A tryptophan in a loop marked this site on the regulatory protein RecX from Bacterioplanoides. Beside it lay a small patch of valine and leucine side chains, bordered by many arginines.

The target sequence, possibly one domain of the protein: MQQKKPDFLDENELRRAAVDLLSRRDYSRLELFRKLKSRCEKIEILEQLLDDLQQRQWQSDLRFAESFLNSRFARGLGPLRIRQELKEKGINAQTITLTFESFEGDWYDSALQTLKKKYHSLKENDPNRKQKLYRFMAYRGFSQDYITYALDELNNTQ

The starting minibinder, 66 residues long: DEEFEETKEAYLDELEEMWDDGAPPEERQKLYQKARRFRRQYARANGMSLKAFLNASDDDDDDDDD

Backbone model:
């Protein structure tokens, strides 16, 4: 049985590790904290590093949220679920609002395309098809407005 | 492999110099984009999933998106 030696990083090593992560993609502040917390003997050093990265805009919760929103939108997730996932990543309400306000994707079209994909995977004579479509869309994070629109559009193009 | 690690370390060295020098955000962002592009190109050239390669040691979240 090998004993693990301490993995504690000093301030410079912590900064290099954070910069390495950020060179791969944007991270939220909370994500960086979670990734580096166990490698830091004094949490105050990590908190100061994260403050410094943020002040110099090397790390940005806004950039992270924008990238995250784009990624999840492309996967057919709806606004409610994406907002919840952003909260879990430590993004505050103001940043979430700004991210969604600047986003230019078409949520109604996304809902329609996501619904169509599910519709074609269900049996044609399933008596519960509409209920299954609704539950699926709600799970994906689309609010009632989007689900109703997508169902109406699907019916109009049948 | 050693070539990937040498290139990665070179990018990190340059980024740390920018930190020490207080480089403008525009220069930092350009170098970020170069480093991220290098990682994507390396993953593609080696037949690796980009997500798996970027997340091999730092992200364990398996998003279920059926």
């Amino acid at each position: 049985m090998q004993q693990k030696k301490p993995d504690f990083l000093d301030e410079n090593e912590l900064r290099r590790a954070a910069v390495d992560l950020l060179s791969r993609r944007d991270y939220s502040r909370l994500e960086l904290f979670r990734k580096l917390k166990s490698r830091c003997e004094k949490i105050e050093i990590l908190e100061q590093l994260l403050d410094d990265l943020q002040q110099r805009q090397w790390q940005s919760d806004l950039r992270f949220a924008e990238s995250f929103l784009n990624s999840r939108f492309a996967r057919g997730l709806g606004p409610l679920r994406i907002r919840q996932e952003l909260k879990e990543k430590g993004i505050n309400a103001q940043t979430i609002t700004l991210t969604f306000e600047s986003f230019e994707g078409d949520w109604y079209d996304s809902a329609l395309q996501t619904l169509k994909k599910k519709y074609h995977s269900l049996k044609e004579n399933d008596p519960n098809r509409k209920q299954k479509l609704y539950r699926f869309m709600a799970y994906r994070g689309f609010s009632q407005d989007y689900i109703t629109y997508a169902l109406d559009e699907l019916n109009n193009t049948q | 492999d050693e070539e990937f690690e040498e290139t990665k370390e070179a990018y990190l060295d340059e980024l740390e110099e920018m930190w020490d020098d207080g480089a403008p955000p525009e220069e930092r962002q350009k170098l970020y984009q170069k480093a991220r592009r290098f990682r994507r190109q390396y993953a593609r050239a080696n037949g690796m999933s980009l997500k798996a390669f970027l997340n091999a040691s730092d992200d364990d979240d398996d998003d279920d998106d059926d």

Every structure here was predicted, and every change in binding was a model's judgment of those structures rather than a measurement. At the start, binder helix 1 lay across target R16, V19 and W58, helix 2 covered the target's L22 to D26 stretch, and an aspartate tail reached toward outlying arginines.

The first variant was E16D/R36E/D58N. Binder E16, in helix 1, had a salt bridge to target R16, and D58 in the tail grazed target K35. In helix 2, R36 hydrogen-bonded to the backbone of target L22 and R25, rested on S23 through R25, and paired with D26. The result was a large predicted loss. The binder could no longer be placed with confidence, so there were no new contacts to read. R36E was a plausible culprit, since it put a negative charge beside target D26, but the three mutations were not separated.

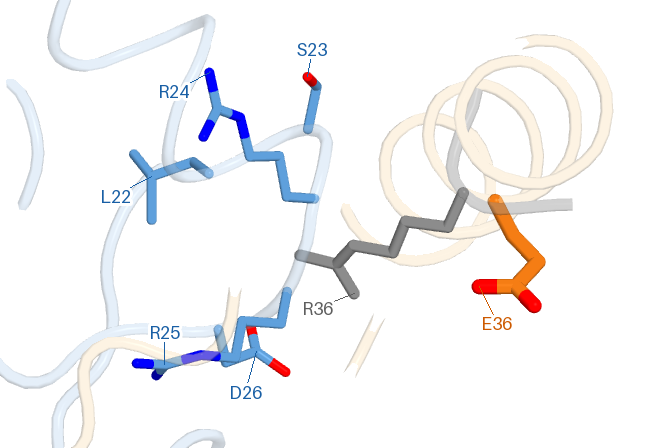
R36E laid onto the earlier design's pose near target L22 through D26, with the old side chain gray, the new one orange and target residues blue. Throughout, dashed lines are the polar contacts of just the one model drawn; some don't hold up in repeat predictions, and the text doesn't count them.

Y32F removed the hydroxyl from a helix 2 tyrosine that lay against target L22 and S23 and hydrogen-bonded to the backbone of W58. This gave a predicted gain and became the best design so far. F32 gave up the hydrogen bond but packed against all three residues. A polar group pays a price for leaving water, and in this greasy spot the hydrogen bond may not have repaid it.

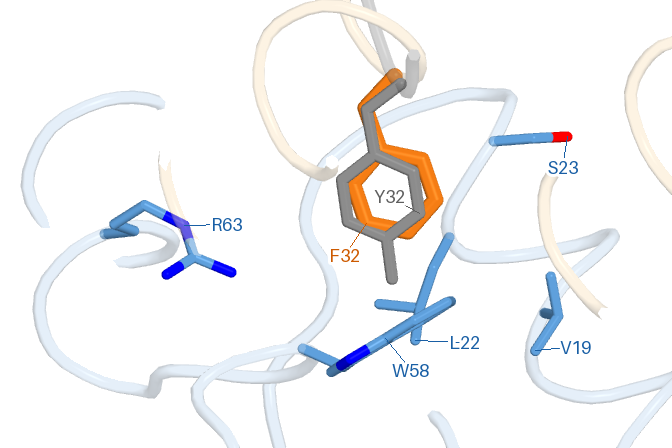
Y32F among target V19, L22, S23, W58 and R63.

On that background came L15M/Q29R/F32L. Binder L15 in helix 1 sat on target V19 and W58, Q29 in helix 2 just reached target R63, and F32 covered target L22, S23 and W58. Predicted binding suffered a large loss. M15 kept its partners and added target S23, L32 kept the same neighbors, and R29 found no lasting contact. Elsewhere, binder R39 gained a hydrogen bond to target S23, and binder E16 stopped packing against target R16. These contacts hardly explained the drop. Leucine may have filled the space less well than a ring, or target R63 may have repelled the new arginine.

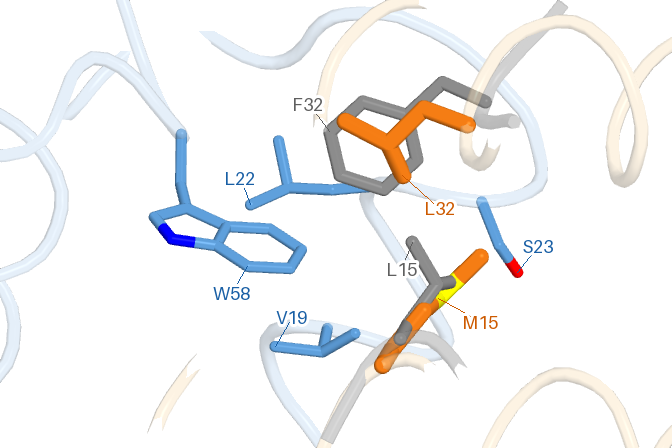
F32L and L15M with target V19, L22, S23 and W58.

L12V shortened a helix 1 side chain that touched target R16, V19 and D20. A predicted gain followed, and V12 was carried forward with F32. The valine still met target R16 and D20, though no longer V19, and binder K8 formed a new salt bridge with target D20. Perhaps the smaller residue let the helix settle in a way that favored this pairing.

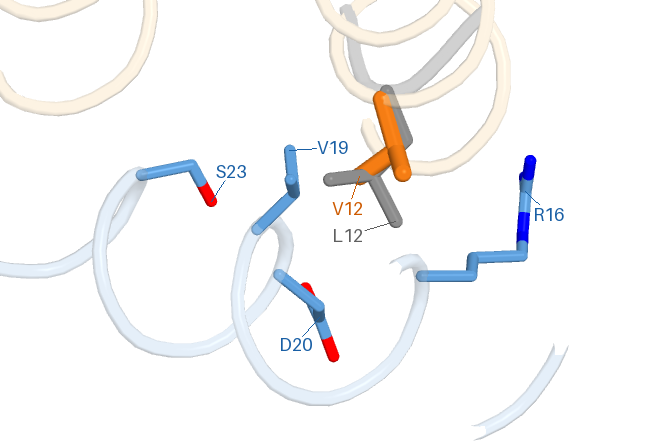
L12V beside target R16, V19, D20 and S23.

G22W changed the loop between helices 1 and 2, where the glycine had only brushed target R56. The predicted loss was large. The tryptophan did lie against R56, but the binder's pose moved, and its D62 lost a salt bridge to target R72. Glycine allows backbone angles that other residues resist, so the bulky replacement may have strained the turn or nudged the helices out of place.

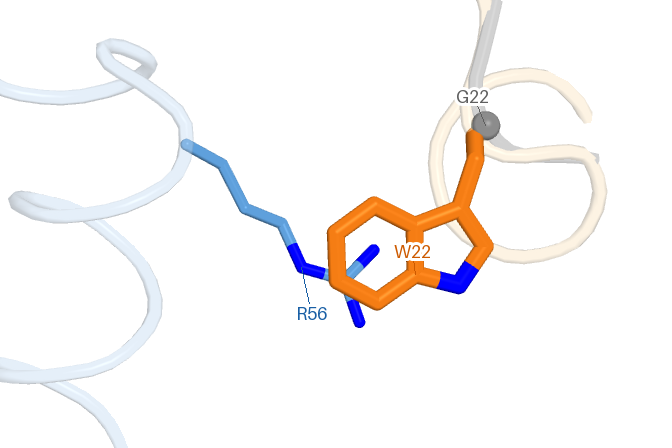
G22W next to target R56.

D59S took a charge off the tail, at a residue that by then made only glancing contact with target K35. Predicted binding was essentially unchanged, and the mutation was not kept. The serine had no steady partner, suggesting that little depended on this side chain.

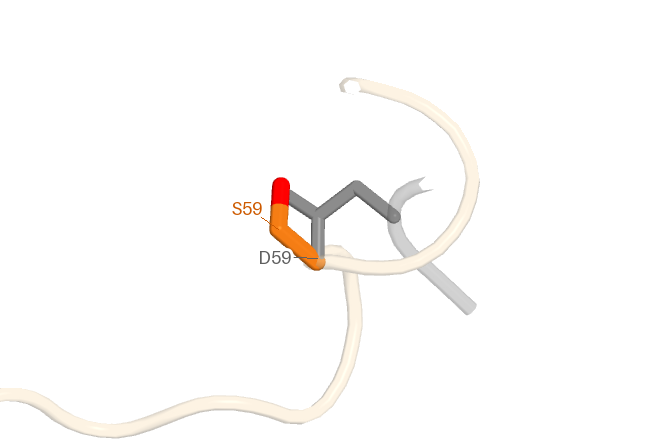
D59S, with the old binder laid onto the new pose and no target residue near enough to draw.

Further along the tail, D61Y replaced an aspartate that skimmed target K89. The model saw neither gain nor loss, so D61 stayed. The tyrosine lay against target R25 and S71 and hydrogen-bonded to the backbone of F68, while the bridge from binder D62 to target R72 disappeared. The changes may have offset each other, or contacts from a presumably flexible tail may have counted for little.

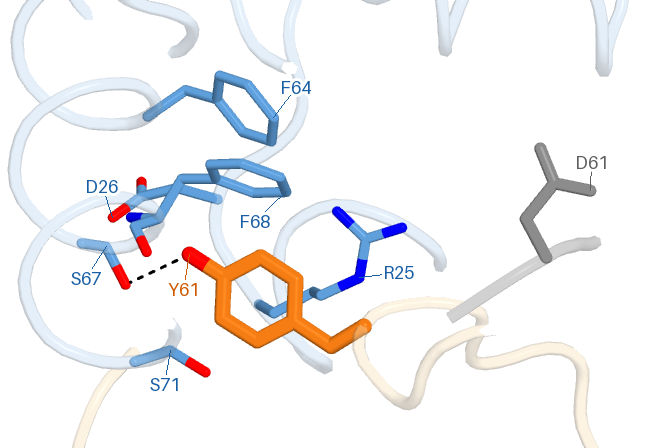
D61Y near target R25, F68 and S71, with the old binder laid onto the new pose.

E16M/D20F/R28A involved both main helices. Binder E16 leaned on target R16 and paired with its charge, while binder D20 had no regular partner. R28, in helix 2, touched target W58 and hydrogen-bonded to the backbone of R56 and Q57, close to the like charge of R63. Together the mutations produced a predicted gain, and all three joined the best design so far.

M16 spread over target R15, R16 and V19, F20 grazed target N12 and R15, and A28 still touched target W58. Binder R36 gained packing against target D26 but lost its hydrogen bond to the R25 backbone, and binder D62 let go of target R72. Relief of repulsion near R63 and broader nonpolar contact were both reasonable explanations, though no single mutation could be credited.

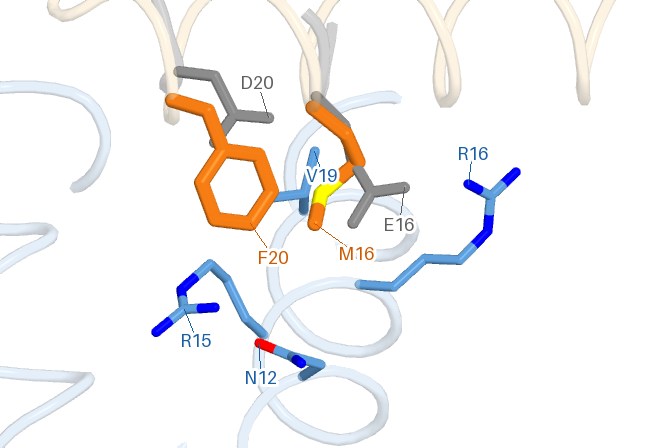
E16M and D20F with target N12, R15, R16 and V19.

Next was M18L/P25V/D59S. Binder M18 in helix 1 contacted target W58, P25 in helix 2 contacted target R56 and Q57, and the tail's D59 had no stable contact. The prediction stayed about level, and none was retained. L18 still met target W58, V25 met only Q57, and S59 remained free. These edges of the patch seemed to tolerate other nonpolar residues of similar size.

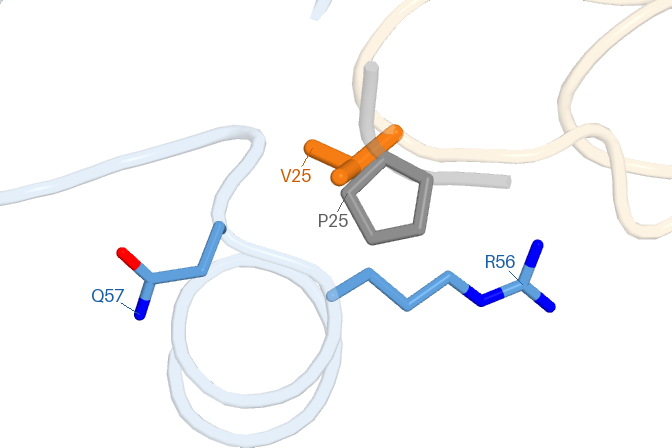
P25V beside target R56 and Q57.

A52Q altered a helix 3 residue with no consistent target contact. It made no appreciable difference to predicted binding and was set aside. The glutamine found no partner either, as one would expect of a position outside the interface.

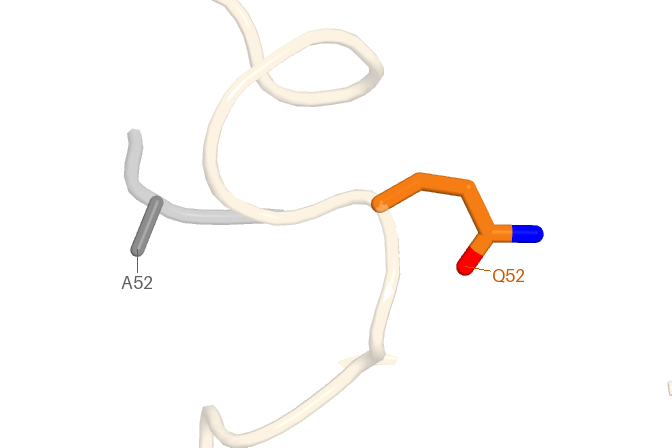
A52Q, with the old binder laid onto the new pose and no target residue within drawing distance.

M16E/Q29L/D59S put glutamate back where binder M16 covered target R15, R16 and V19. It also replaced Q29, now hydrogen-bonded to target R63, and the unengaged D59. This variant came out about even in the model, leaving the best design so far in place. E16 formed salt bridges with target R15 and R16, L29 lay against target R63, and S59 stayed unpaired. Binder F20 also settled onto target R15. Position 16 apparently could serve through either charge pairing or packing, which hinted that methionine alone had not driven the earlier gain, although Q29L could have masked a cost.

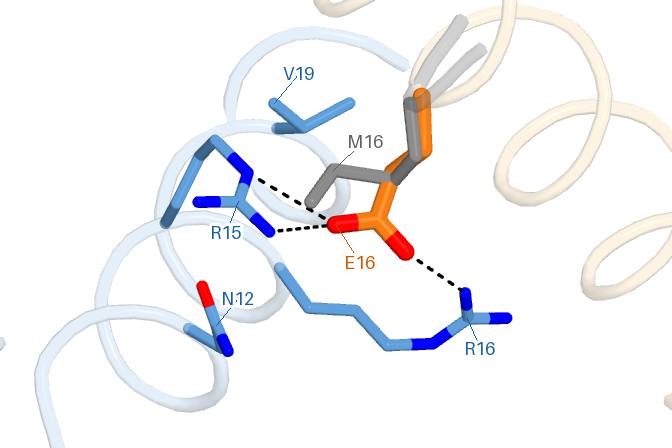
M16E among target N12, R15, R16 and V19.

L15T put a small polar residue where the helix 1 leucine rested on target V19. It registered as a predicted loss. Yet T15 touched both V19 and W58, binder R36 regained its bond to the target R25 backbone, and binder R39 paired with target D20. The contacts therefore did not account for the outcome. Threonine buries less nonpolar surface and favors helices less than leucine, and either could have mattered.

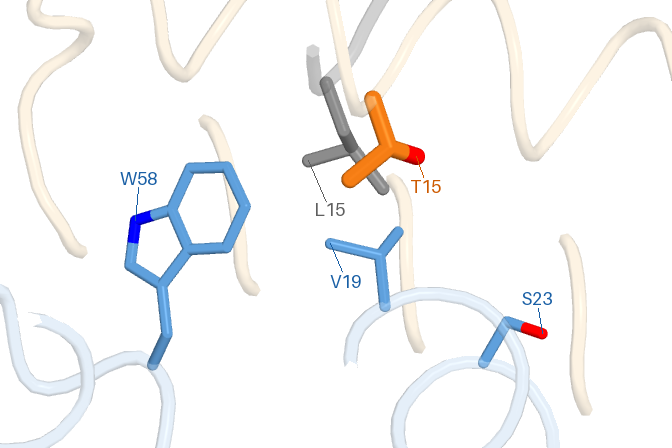
L15T with target V19, S23 and W58.

D13N neutralized a helix 1 aspartate that formed a salt bridge with target R16. Predicted binding held steady, and the aspartate was kept. N13 hydrogen-bonded to the same arginine, and binder D65 picked up a salt bridge to target R140. With binder E9 also pairing with R16, a neutral polar partner was probably enough here.

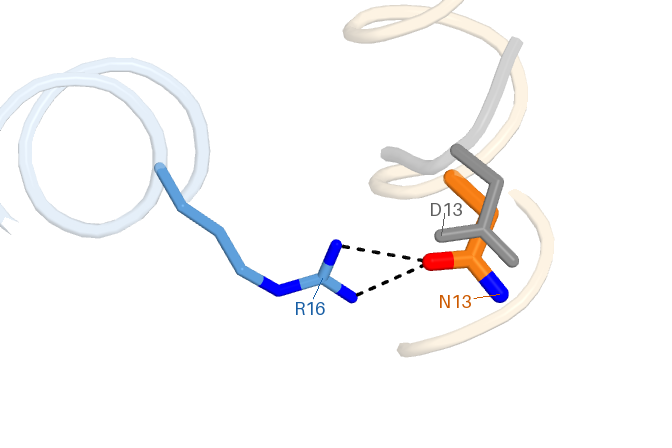
D13N facing target R16.

R36N replaced only the helix 2 arginine, which lay along target R24, R25 and D26, hydrogen-bonded to the L22 backbone and paired with the charge of D26. The model returned a loss. Asparagine managed just a hydrogen bond to the backbone of target R24. It likely lacked both the reach and the positive charge that suited this loop, a reading also consistent with the earlier variant containing R36E.

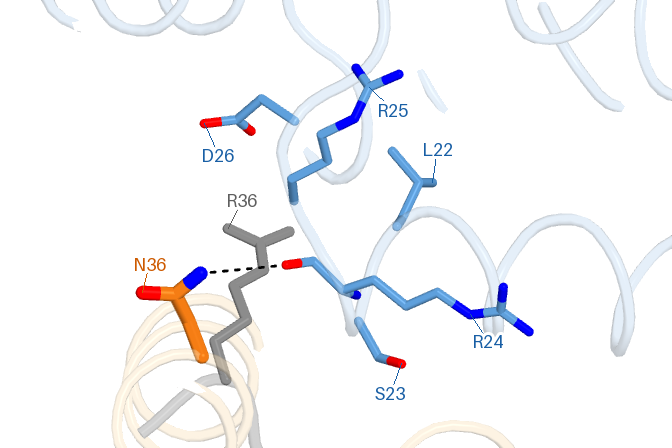
R36N against target L22, S23, R24, R25 and D26.

W19F/D58V/D66A combined a helix 1 mutation with two in the tail. Binder W19 nestled among target R15, D52, L53, R56 and W58, with a backbone hydrogen bond to R56. Binder D58 had salt bridges to target R24 and K35, and D66 to target R81. A loss was predicted for the combination. F19 preserved all of the tryptophan's partners, but V58 and A66 lost hold of the target, and binder K8 came near the like charge of target R24. The smaller ring, the missing salt bridges or both could have been responsible.

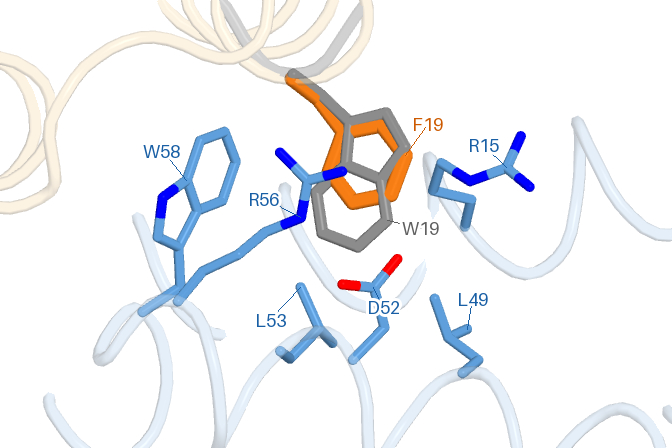
W19F among target R15, L49, D52, L53, R56 and W58.

In E9P/Q29N/D64R, the old residues each met a target arginine: E9 in helix 1 paired with R16, Q29 hydrogen-bonded to R63, and D64 in the tail made a backbone hydrogen bond with R75. The outcome was a predicted loss. P9 scarcely reached R16, R64 had no steady contact, and binder K8 lost its bridge to target D20. N29 kept the bond to R63 and added one to the backbone of target Q57. Proline may have disturbed helix 1, and arginine may have been unwelcome near R75, but neither was tested alone.

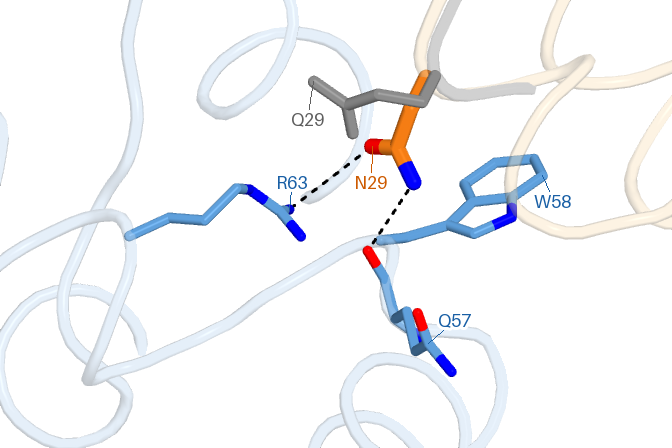
Q29N near target Q57, W58 and R63.

The best design overall carried L12V/E16M/D20F/R28A/Y32F. It showed a large predicted gain over the start, and its interface was modelled with confidence.

Its sequence: DEEFEETKEAYVDELMEMWFDGAPPEEAQKLFQKARRFRRQYARANGMSLKAFLNASDDDDDDDDD

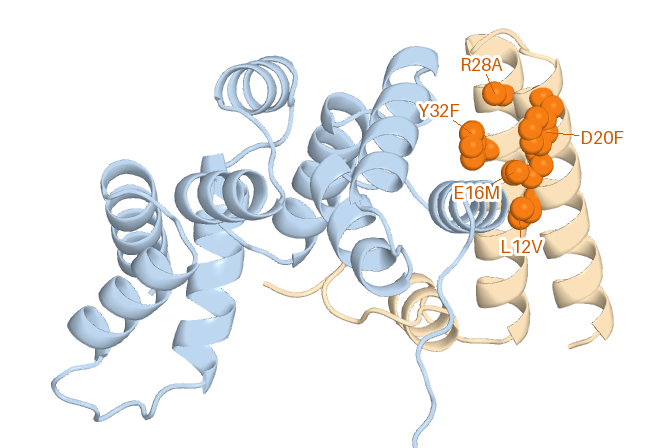
The whole final complex, with the target pale blue, the binder pale orange and side chains that differ from the start as orange spheres.

The predictions favored a nonpolar face over target V19, L22 and W58, built around binder L15, W19 and F32. The clearest preferences were phenylalanine over tyrosine at 32, valine over leucine at 12, leucine over threonine at 15, and a long, positive arginine at 36 to engage target D26 and the nearby backbone. Alanine at 28, phenylalanine at 20 and tryptophan at 19 were supported only by combined mutations. Around target R15 and R16, the favored designs kept glutamate at binder position 9, while 13 accepted aspartate or asparagine and 16 appeared to accept methionine or glutamate.

The model disfavored tryptophan in place of binder G22, as well as combinations that included leucine at 32, proline in helix 1, or new arginines near the target's own. The tail was tolerant at 59 and 61, whereas its aspartates at 58, 64 and 66 were replaced only in variants with predicted losses, making them worth keeping against this positively charged surface.